# Binder mutations at the surface of Immunity protein 50

The target was Immunity protein 50 from the Telluria group.

Target sequence: MDERFLNWIEYLDNKAALANPFGGRSPSLDRLHLAQIVIGQAGDFHVSLNFAELPEPSPGRWAENGNDSVQLRLSFFDLNKLSISGAAHEGNLDVAASFGPDGQFKISSNQFNVELRYAYVSAALYPFNSAVFEEPKDWYRR

Starting minibinder sequence: SRKELIDYFRKYLRRLLEGDEPMPYILPLTPEEAERLFRELGIEAEVEEDDEEDGYVVYRATRPDGSTFRVKTFKER

In silico complex, binder last:
Amino acid sequence: MDERFLNWIEYLDNKAALANPFGGRSPSLDRLHLAQIVIGQAGDFHVSLNFAELPEPSPGRWAENGNDSVQLRLSFFDLNKLSISGAAHEGNLDVAASFGPDGQFKISSNQFNVELRYAYVSAALYPFNSAVFEEPKDWYRR
Amino acid sequence: SRKELIDYFRKYLRRLLEGDEPMPYILPLTPEEAERLFRELGIEAEVEEDDEEDGYVVYRATRPDGSTFRVKTFKER
């Protein structure tokens, strides 16, 4: 198996939105901070995952604008399975995320796990300054 | 297929018109696909943000009761 077959951006239905900023490379999803989960009215599942620092490569304009990090928001639609298990964390949700074949997506940590199967997935990137970062939902109100 | 994807989001957007959820929605649609669906469903939507550098368009759509929701679309698939 070649590492190019582990490129999770290829699973996205809007892959250019991430491939372009990241120069065609998929940043590691092995250590992220889980900032938010939302289950929408249609049963859609949304997750916000913070990278600890700007992935390399990333657009120079993000750093020029004072950002030292980026949030990945993934939106999953037409779910066939959604399993959420575990215990709440005292504000420390260090997780790994992974895409698998046949519409599989997982979030894993010692005490919290998500597993789902989806038909469609979209992604967006939200650069931020970790020194002034508020709750993720405040981004959507601006 | 792309047709199946478009068929799914036609139903999804119709459901948003009927719901009261105020959340911004990140959909895997191009602006052209979204605008076509807006017209098909009678959704009044205005461009709120159009970003060429990051390749997206955000719309603010208005429900019949006057409430709004936002849809983020992507210029490239």
């Amino acid at each position: 198996m070649d590492e190019r077959f582990l490129n999770w951006i290829e699973y996205l239905d809007n892959k250019a939105a991430l491939a372009n900023p990241f120069g065609g490379r998929s940043p590691s999803l092995d250590r992220l901070h889980l900032a938010q989960i939302v289950i929408g009215q249609a049963g859609d599942f949304h997750v916000s995952l913070n990278f600890a620092e700007l992935p390399e490569p990333s657009p120079g304009r993000w750093a020029e604008n004072g950002n030292d990090s980026v949030q990945l928001r993934l939106s999953f639609f037409d779910l066939n399975k959604l399993s959420i298990s575990g215990a709440a964390h005292e504000g420390n949700l260090d997780v790994a995320a992974s895409f698998g074949p046949d519409g599989q997506f997982k979030i894993s940590s010692n005490q919290f796990n998500v597993e789902l199967r989806y038909a469609y997935v979209s992604a967006a990137l939200y650069p931020f300054n970790s020194a002034v970062f508020e709750e993720p939902k405040d981004w959507y109100r601006r | 297929s792309r047709k199946e994807l478009i068929d799914y989001f036609r139903k999804y957007l119709r459901r948003l018109l009927e719901g009261d959820e105020p959340m911004p929605y990140i959909l895997p649609l191009t602006p052209e696909e979204a605008e076509r669906l807006f017209r098909e469903l009678g959704i009044e939507a205005e461009v709120e943000e159009d970003d060429e550098e990051d390749g997206y368009v955000v719309y603010r759509a208005t429900r019949p009761d006057g409430s709004t929701f936002r849809v983020k679309t992507f210029k490239e698939r």

All structures and effects on binding described here came from computed models of the complex, and none was measured.

## Trial 1: E53K and D54A

The binder mutations E53K and D54A were predicted to impair binding. Both original loop residues had formed salt bridges with the target's R61. The variant could not be placed reliably on the target, but putting a positive charge beside an arginine while removing the neighboring acid was a plausible cause.

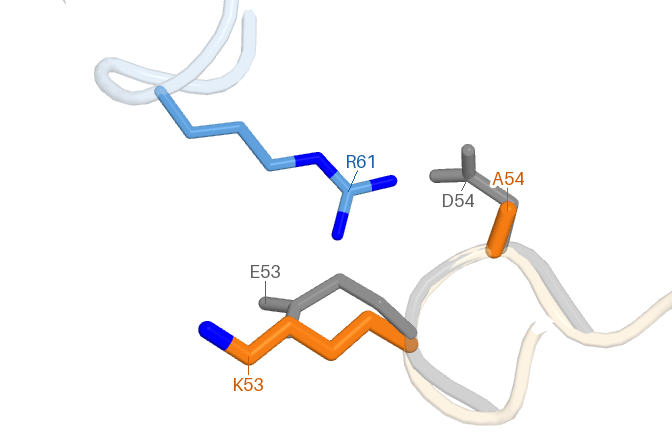
E53K and D54A are shown near the target's R61, with old side chains in gray, new ones in orange and target residues in blue. These views use one predicted model apiece and draw its polar contacts as dashes; the description keeps to bonds found in a majority of the models.

## Trial 2: F9Y and D54M

With F9Y and D54M, the modelled interaction got weaker. The binder's F9, in the first helix, had made no consistent target contact, whereas D54 had paired with the target's R61. Uncharged methionine could not form that salt bridge, although the predicted complex was too uncertain to show which mutation mattered.

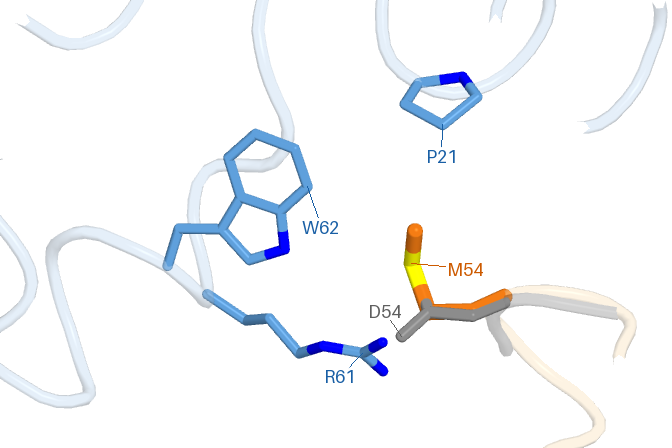
D54M is shown with the target's P21, R61 and W62.

## Trial 3: Y8V and P28F

Predicted affinity decreased with Y8V and P28F. The binder's helical Y8 had lacked a regular partner, while its loop residue P28 had rested against the target's D13 and S122. No dependable arrangement emerged for the variant. Phenylalanine may have fitted poorly in place of a compact ring that also restrained the backbone.

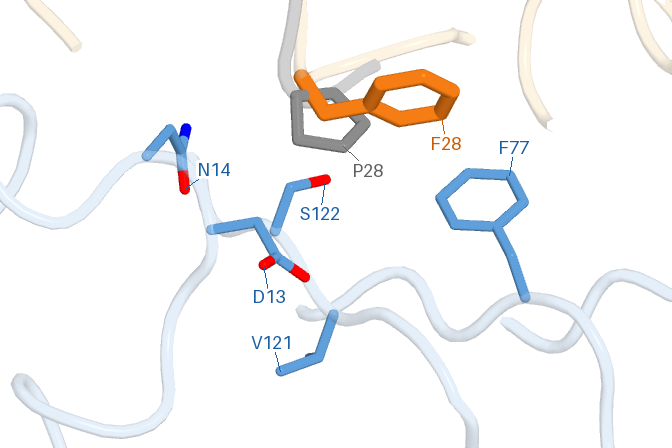
P28F is shown among the target's D13, N14, F77, V121 and S122.

## Trial 4: P28Y and F74H

Combining P28Y with F74H had a negative predicted effect. The binder's F74, in its fourth strand, had lain against the target's N14 and A17. Histidine offered a smaller, more polar ring there, while tyrosine added bulk at position 28. Either could have disturbed the fit, but the variant's placement remained unresolved.

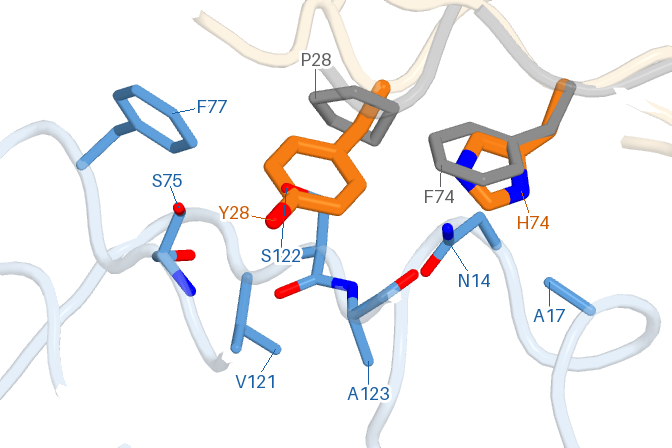
P28Y and F74H are overlaid on the earlier design's pose, near the target's N14, A17, F77 and S122.

## Trial 5: E4L, P28H and F74Y

The variant carrying E4L, P28H and F74Y was predicted to bind much more weakly. The binder's E4 had made no lasting contact, but the other mutations again altered the residues facing the target's D13, N14, A17 and S122. Both introduced polar groups, which can be costly to bury without partners. With no trustworthy model of the complex, that explanation remained tentative.

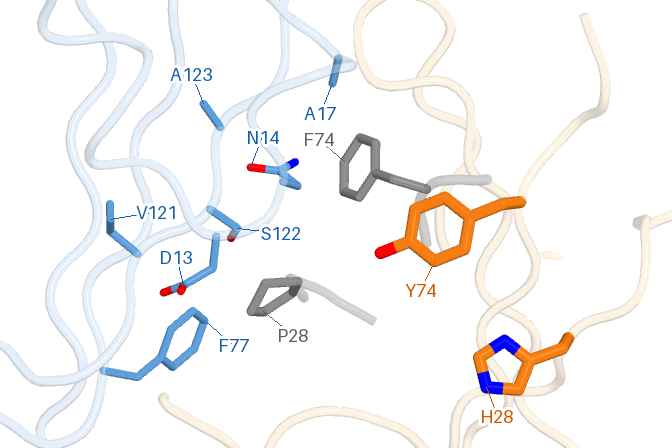
P28H and F74Y are overlaid on the earlier design's pose, near the target's D13, N14, A17 and S122.

## Trial 6: F9Y, K72P and R77K

Together, F9Y, K72P and R77K were predicted to impair binding severely. The binder's K72 had touched the target's A124 and hydrogen-bonded to Y126. Its terminal R77 had made backbone hydrogen bonds with the target's K15 and A16, which lysine could in principle also make. Proline, lacking an amide hydrogen, might have distorted the fourth strand, though the variant's contacts could not be established.

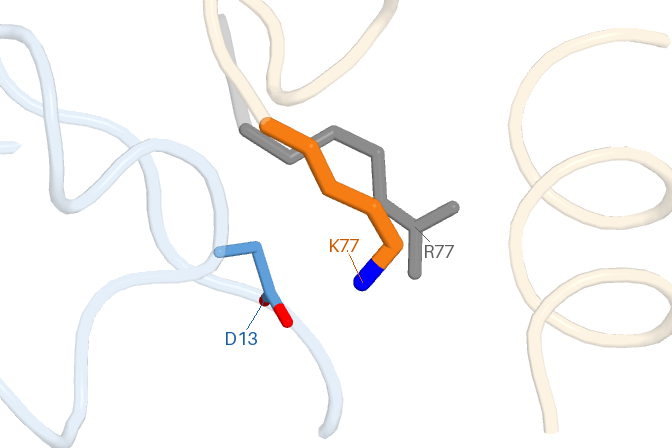
R77K is overlaid on the earlier design's pose, beside the target's D13.

## Trial 7: F9S and F74M

Predicted affinity fell sharply with F9S and F74M. Serine removed a large hydrophobic group from the binder's helix, possibly loosening its fold, and flexible methionine replaced the flat ring that had met the target's N14 and A17. Once again, the model did not settle on a credible binding mode.

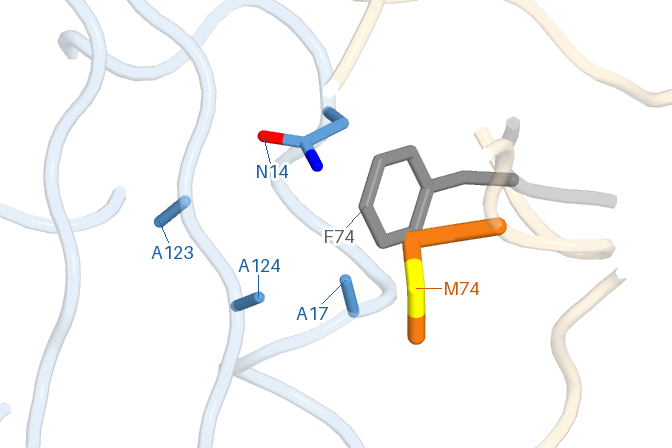
F74M is shown with the target's N14, A17, A123 and A124.

## Trial 8: K3E and Y8F

With K3E and Y8F, the modelled interaction got much stronger. The binder's position 3 had no persistent target contact before or after. At position 8, however, phenylalanine nestled against the target's F77, D78 and Y120, where tyrosine had found no stable contact. Losing the hydroxyl probably made the ring easier to bury against this largely aromatic patch, although neither mutation was tested alone. Both were carried forward in what became the best design so far.

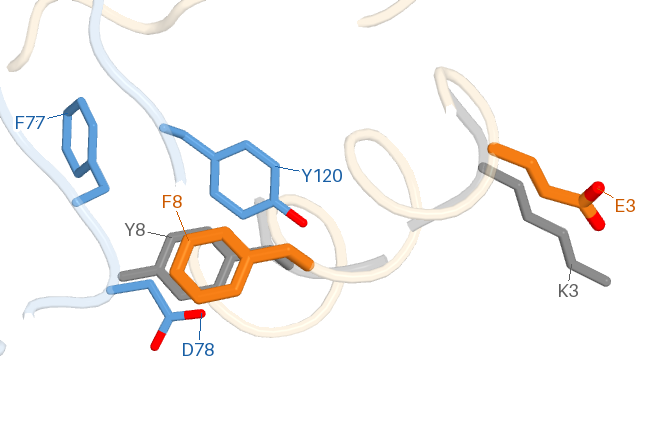
Y8F and K3E are shown with the target's F77, D78 and Y120.

## Trial 9: D54F and K72M

Adding D54F and K72M had a strongly negative predicted effect. The binder's F54 gave up the salt bridge to the target's R61 and instead met P21, P59 and W62. Its M72 touched the target's A124 in place of hydrogen-bonding to Y126. Elsewhere, binder M23 reached target R73, and binder R15 left target A42. In this setting, the new nonpolar contacts apparently did not repay the lost interactions, and neither mutation was kept.

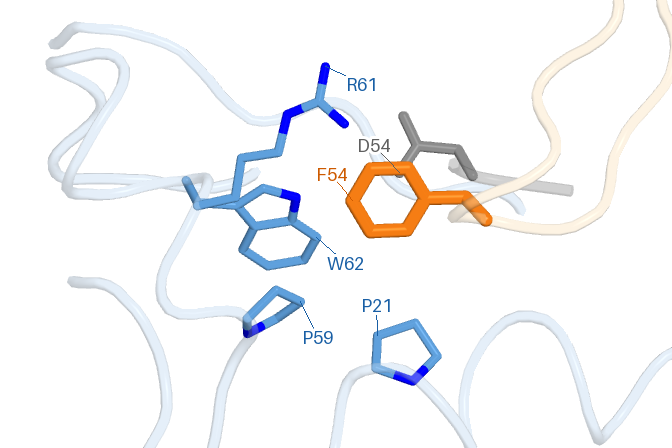
D54F is shown with the target's P21, P59, R61 and W62.

## Trial 10: P28Q, D54Q and F74L

Relative to the best design so far, P28Q, D54Q and F74L greatly decreased predicted affinity. The binder lost the rigid ring beside the target's D13 and S122, a charge facing R61, and the aromatic surface against N14 and A17. The resulting complex was too poorly defined to distinguish among these losses.

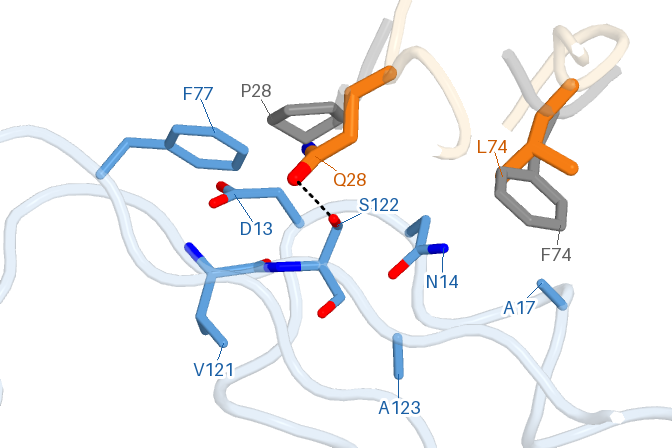
P28Q and F74L are shown near the target's D13, N14, A17 and S122.

## Trial 11: L5R and P28G

L5R and P28G made the modelled interaction weaker. The binder's R5 preserved leucine's contacts with the target's D13 and Y120, but G28 only grazed D13 and S122. Binder K72 gained a salt bridge to target D138, while binder E76 and R77 lost their hydrogen bonds to target N20, K15 and A16. Glycine's missing side chain and greater flexibility may have loosened this edge of the interface.

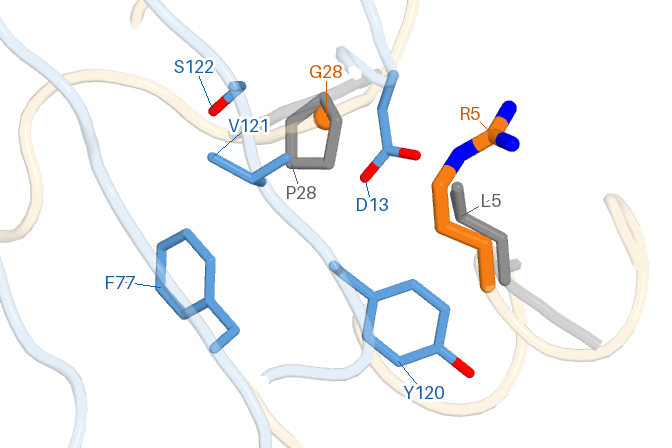
P28G and L5R are shown with the target's D13, F77, Y120, V121 and S122.

## Trial 12: R15N and D20L

The R15N and D20L variant was predicted to bind far more weakly. The binder's helical R15 had reached the target's A42, and its loop residue D20 had brushed Q41. Neither replacement maintained a target contact, and binder K72 also lost its hydrogen bond to target Y126. Asparagine was perhaps too short, and leucine ill suited to a polar neighbor.

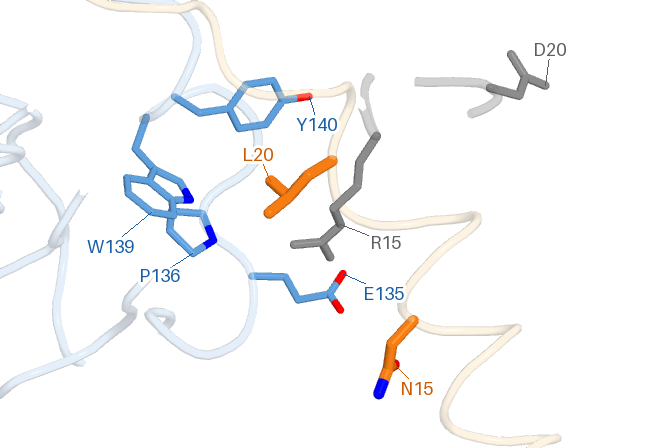
R15N and D20L are shown with the old binder overlaid on the new pose, alongside the target's E135, P136, W139 and Y140.

## Trial 13: E4D, E21Q and E76D

The predicted effect of E4D, E21Q and E76D was strongly negative. The binder's D4 gained a hydrogen bond from its backbone to the target's Y120. Its Q21 still touched the target's Q41 but no longer hydrogen-bonded to that residue's backbone, and the shorter D76 lost the hydrogen bond to target N20. Binder R15 also left target A42. These losses suggested that even conservative mutations could upset bonds dependent on reach and charge.

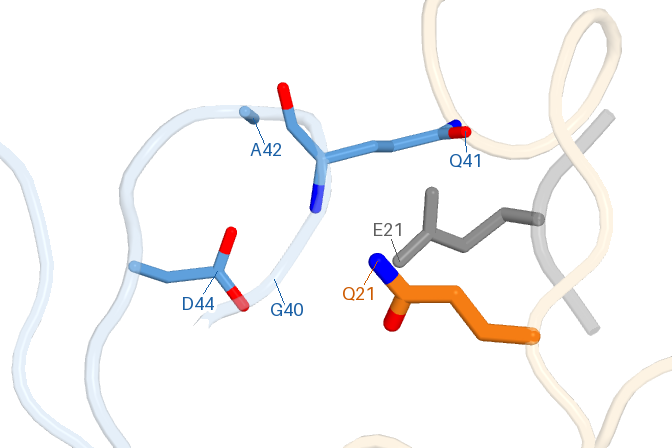
E21Q is shown with the target's G40, Q41, A42 and D44.

## Trial 14: F8R, E53D and E76Q

F8R, E53D and E76Q were predicted to impair binding greatly. The binder's R8 kept none of phenylalanine's contacts with the target's F77, D78 and Y120. Its D53 exchanged the salt bridge with target R61 for a hydrogen bond through its own backbone, while Q76 retained the bond to target N20.

The binder shifted, gaining contacts from E18 and M23 to the target's K137 and R73, but losing those of its helical L5 and F9. A charged residue at position 8 may have dislodged the helix from the aromatic patch.

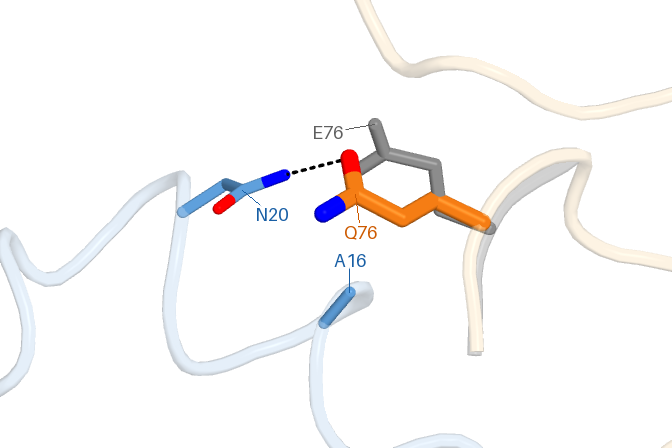
E76Q is shown with the target's A16 and N20.

## Trial 15: E4L and P28V

Predicted affinity dropped steeply with E4L and P28V. The binder's L4, like the glutamate before it, only skimmed the target's Y120. Its V28 kept proline's contacts with the target's D13 and S122 and added F77, while binder R77 lost its backbone hydrogen bond to target K15. These modest changes did not readily explain so large an effect, though proline's backbone restraint may have mattered.

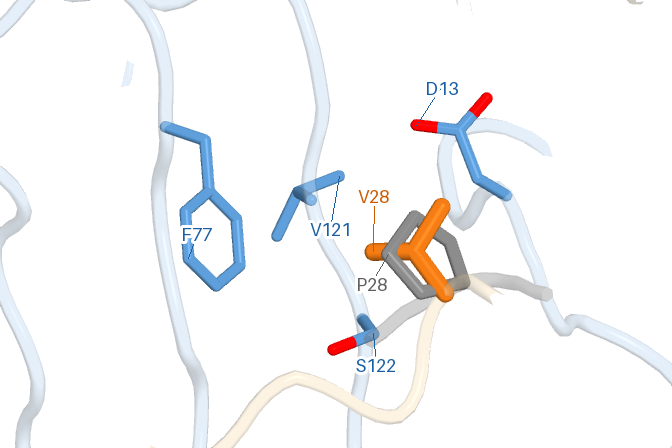
P28V is shown with the target's D13, F77, V121 and S122.

## Trial 16: E21P and L27N

The modelled interaction became much weaker with E21P and L27N. The binder's P21 lost both the contact and the hydrogen bond with the target's Q41. In the first strand, polar N27 abandoned leucine's contact with target F77 and made only slight contact with S122.

The binder moved, and its S1, R2 and E4 formed hydrogen bonds to the target's D13 or Y120. These evidently did not compensate, as binder F8 and F9 also pulled away from target Y120, and F8 from D78.

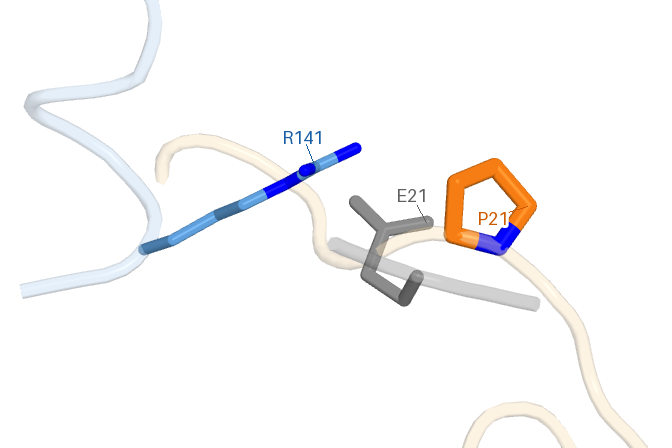
E21P is shown with the old binder overlaid on the new pose, beside the target's R141.

## Trial 17: P24I, D54F and K72M

P24I, D54F and K72M together were predicted to improve binding greatly. The binder's P24, in the first strand, had made no sustained target contact. I24 lay against the target's W139 and formed a backbone-to-backbone hydrogen bond with it. Nearby, binder P22 met target Y140, M23 met W139, and D20 hydrogen-bonded to Q41. Binder F54 rested against target P59 and W62, and M72 against A124, replacing the polar bonds to R61 and Y126.

This variant differed from that of trial 9 only by P24I, so that mutation accounted for the reversal. Isoleucine supplied a backbone amide hydrogen and a branched side chain suited to a strand, which probably helped the segment engage the target's C-terminal loop. Whether D54F and K72M helped or were merely tolerated remained unknown. All three mutations were kept.

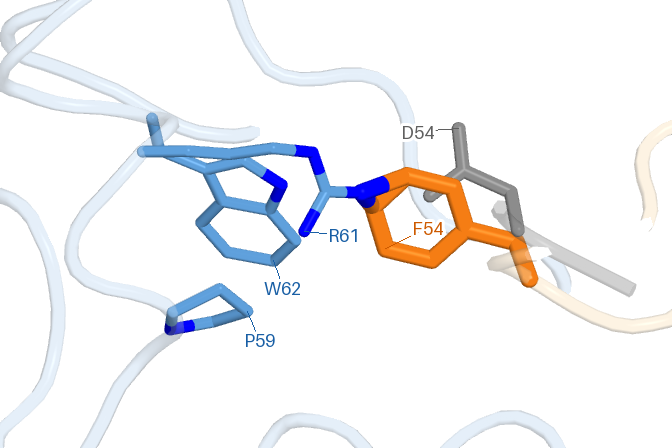
D54F is shown with the target's P59, R61 and W62.

## What the predictions favor

The design from trial 17 was the best overall. It carried K3E, Y8F, P24I, D54F and K72M, had a confidently modelled interface, and was predicted to bind far more tightly than the starting design.

Final minibinder sequence: SREELIDFFRKYLRRLLEGDEPMIYILPLTPEEAERLFRELGIEAEVEEDDEEFGYVVYRATRPDGSTFRVMTFKER

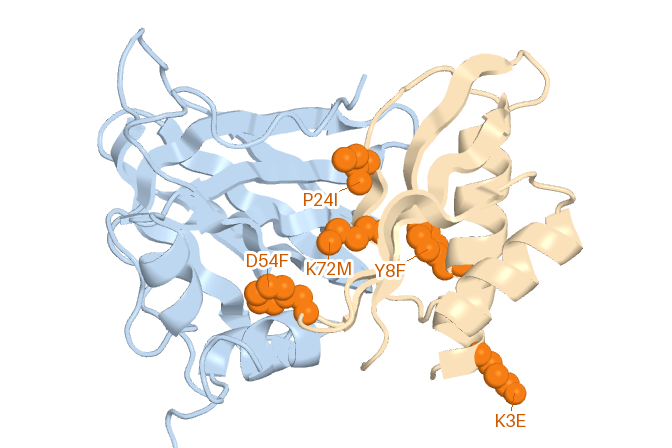
The whole final complex is shown with the target in pale blue, the binder in pale orange and the side chains that differ from the start as orange spheres.

The predictions favored hydrophobic coverage of the target's F77 and Y120, provided by the binder's L5, F8, F9 and L27. They also favored a nonpolar residue at binder position 24 able to share a backbone hydrogen bond with target W139, with P22 and M23 beside target Y140. Binder Y12 and I26 were never varied, but they hydrogen-bonded to the target's D44 and S122, respectively, and added substantial packing.

Around this center, the preferred design retained the binder's compact P28 against target D13 and S122, and its aromatic F74 against target N14 and A17. Glutamates at binder positions 21, 53 and 76 supplied the reach and polarity to bond with target Q41, R61 and N20. Nonpolar residues at positions 54 and 72 appeared in a favorable design only alongside I24.

The predictions argued against replacing the binder's P28 or F74, placing charged or polar residues at positions 8 and 27, shortening or reversing the charge of E53, and putting proline at positions 24 or 72. Apart from position 24, these cautions rested on mutations made in combination, so they were less certain for any single residue.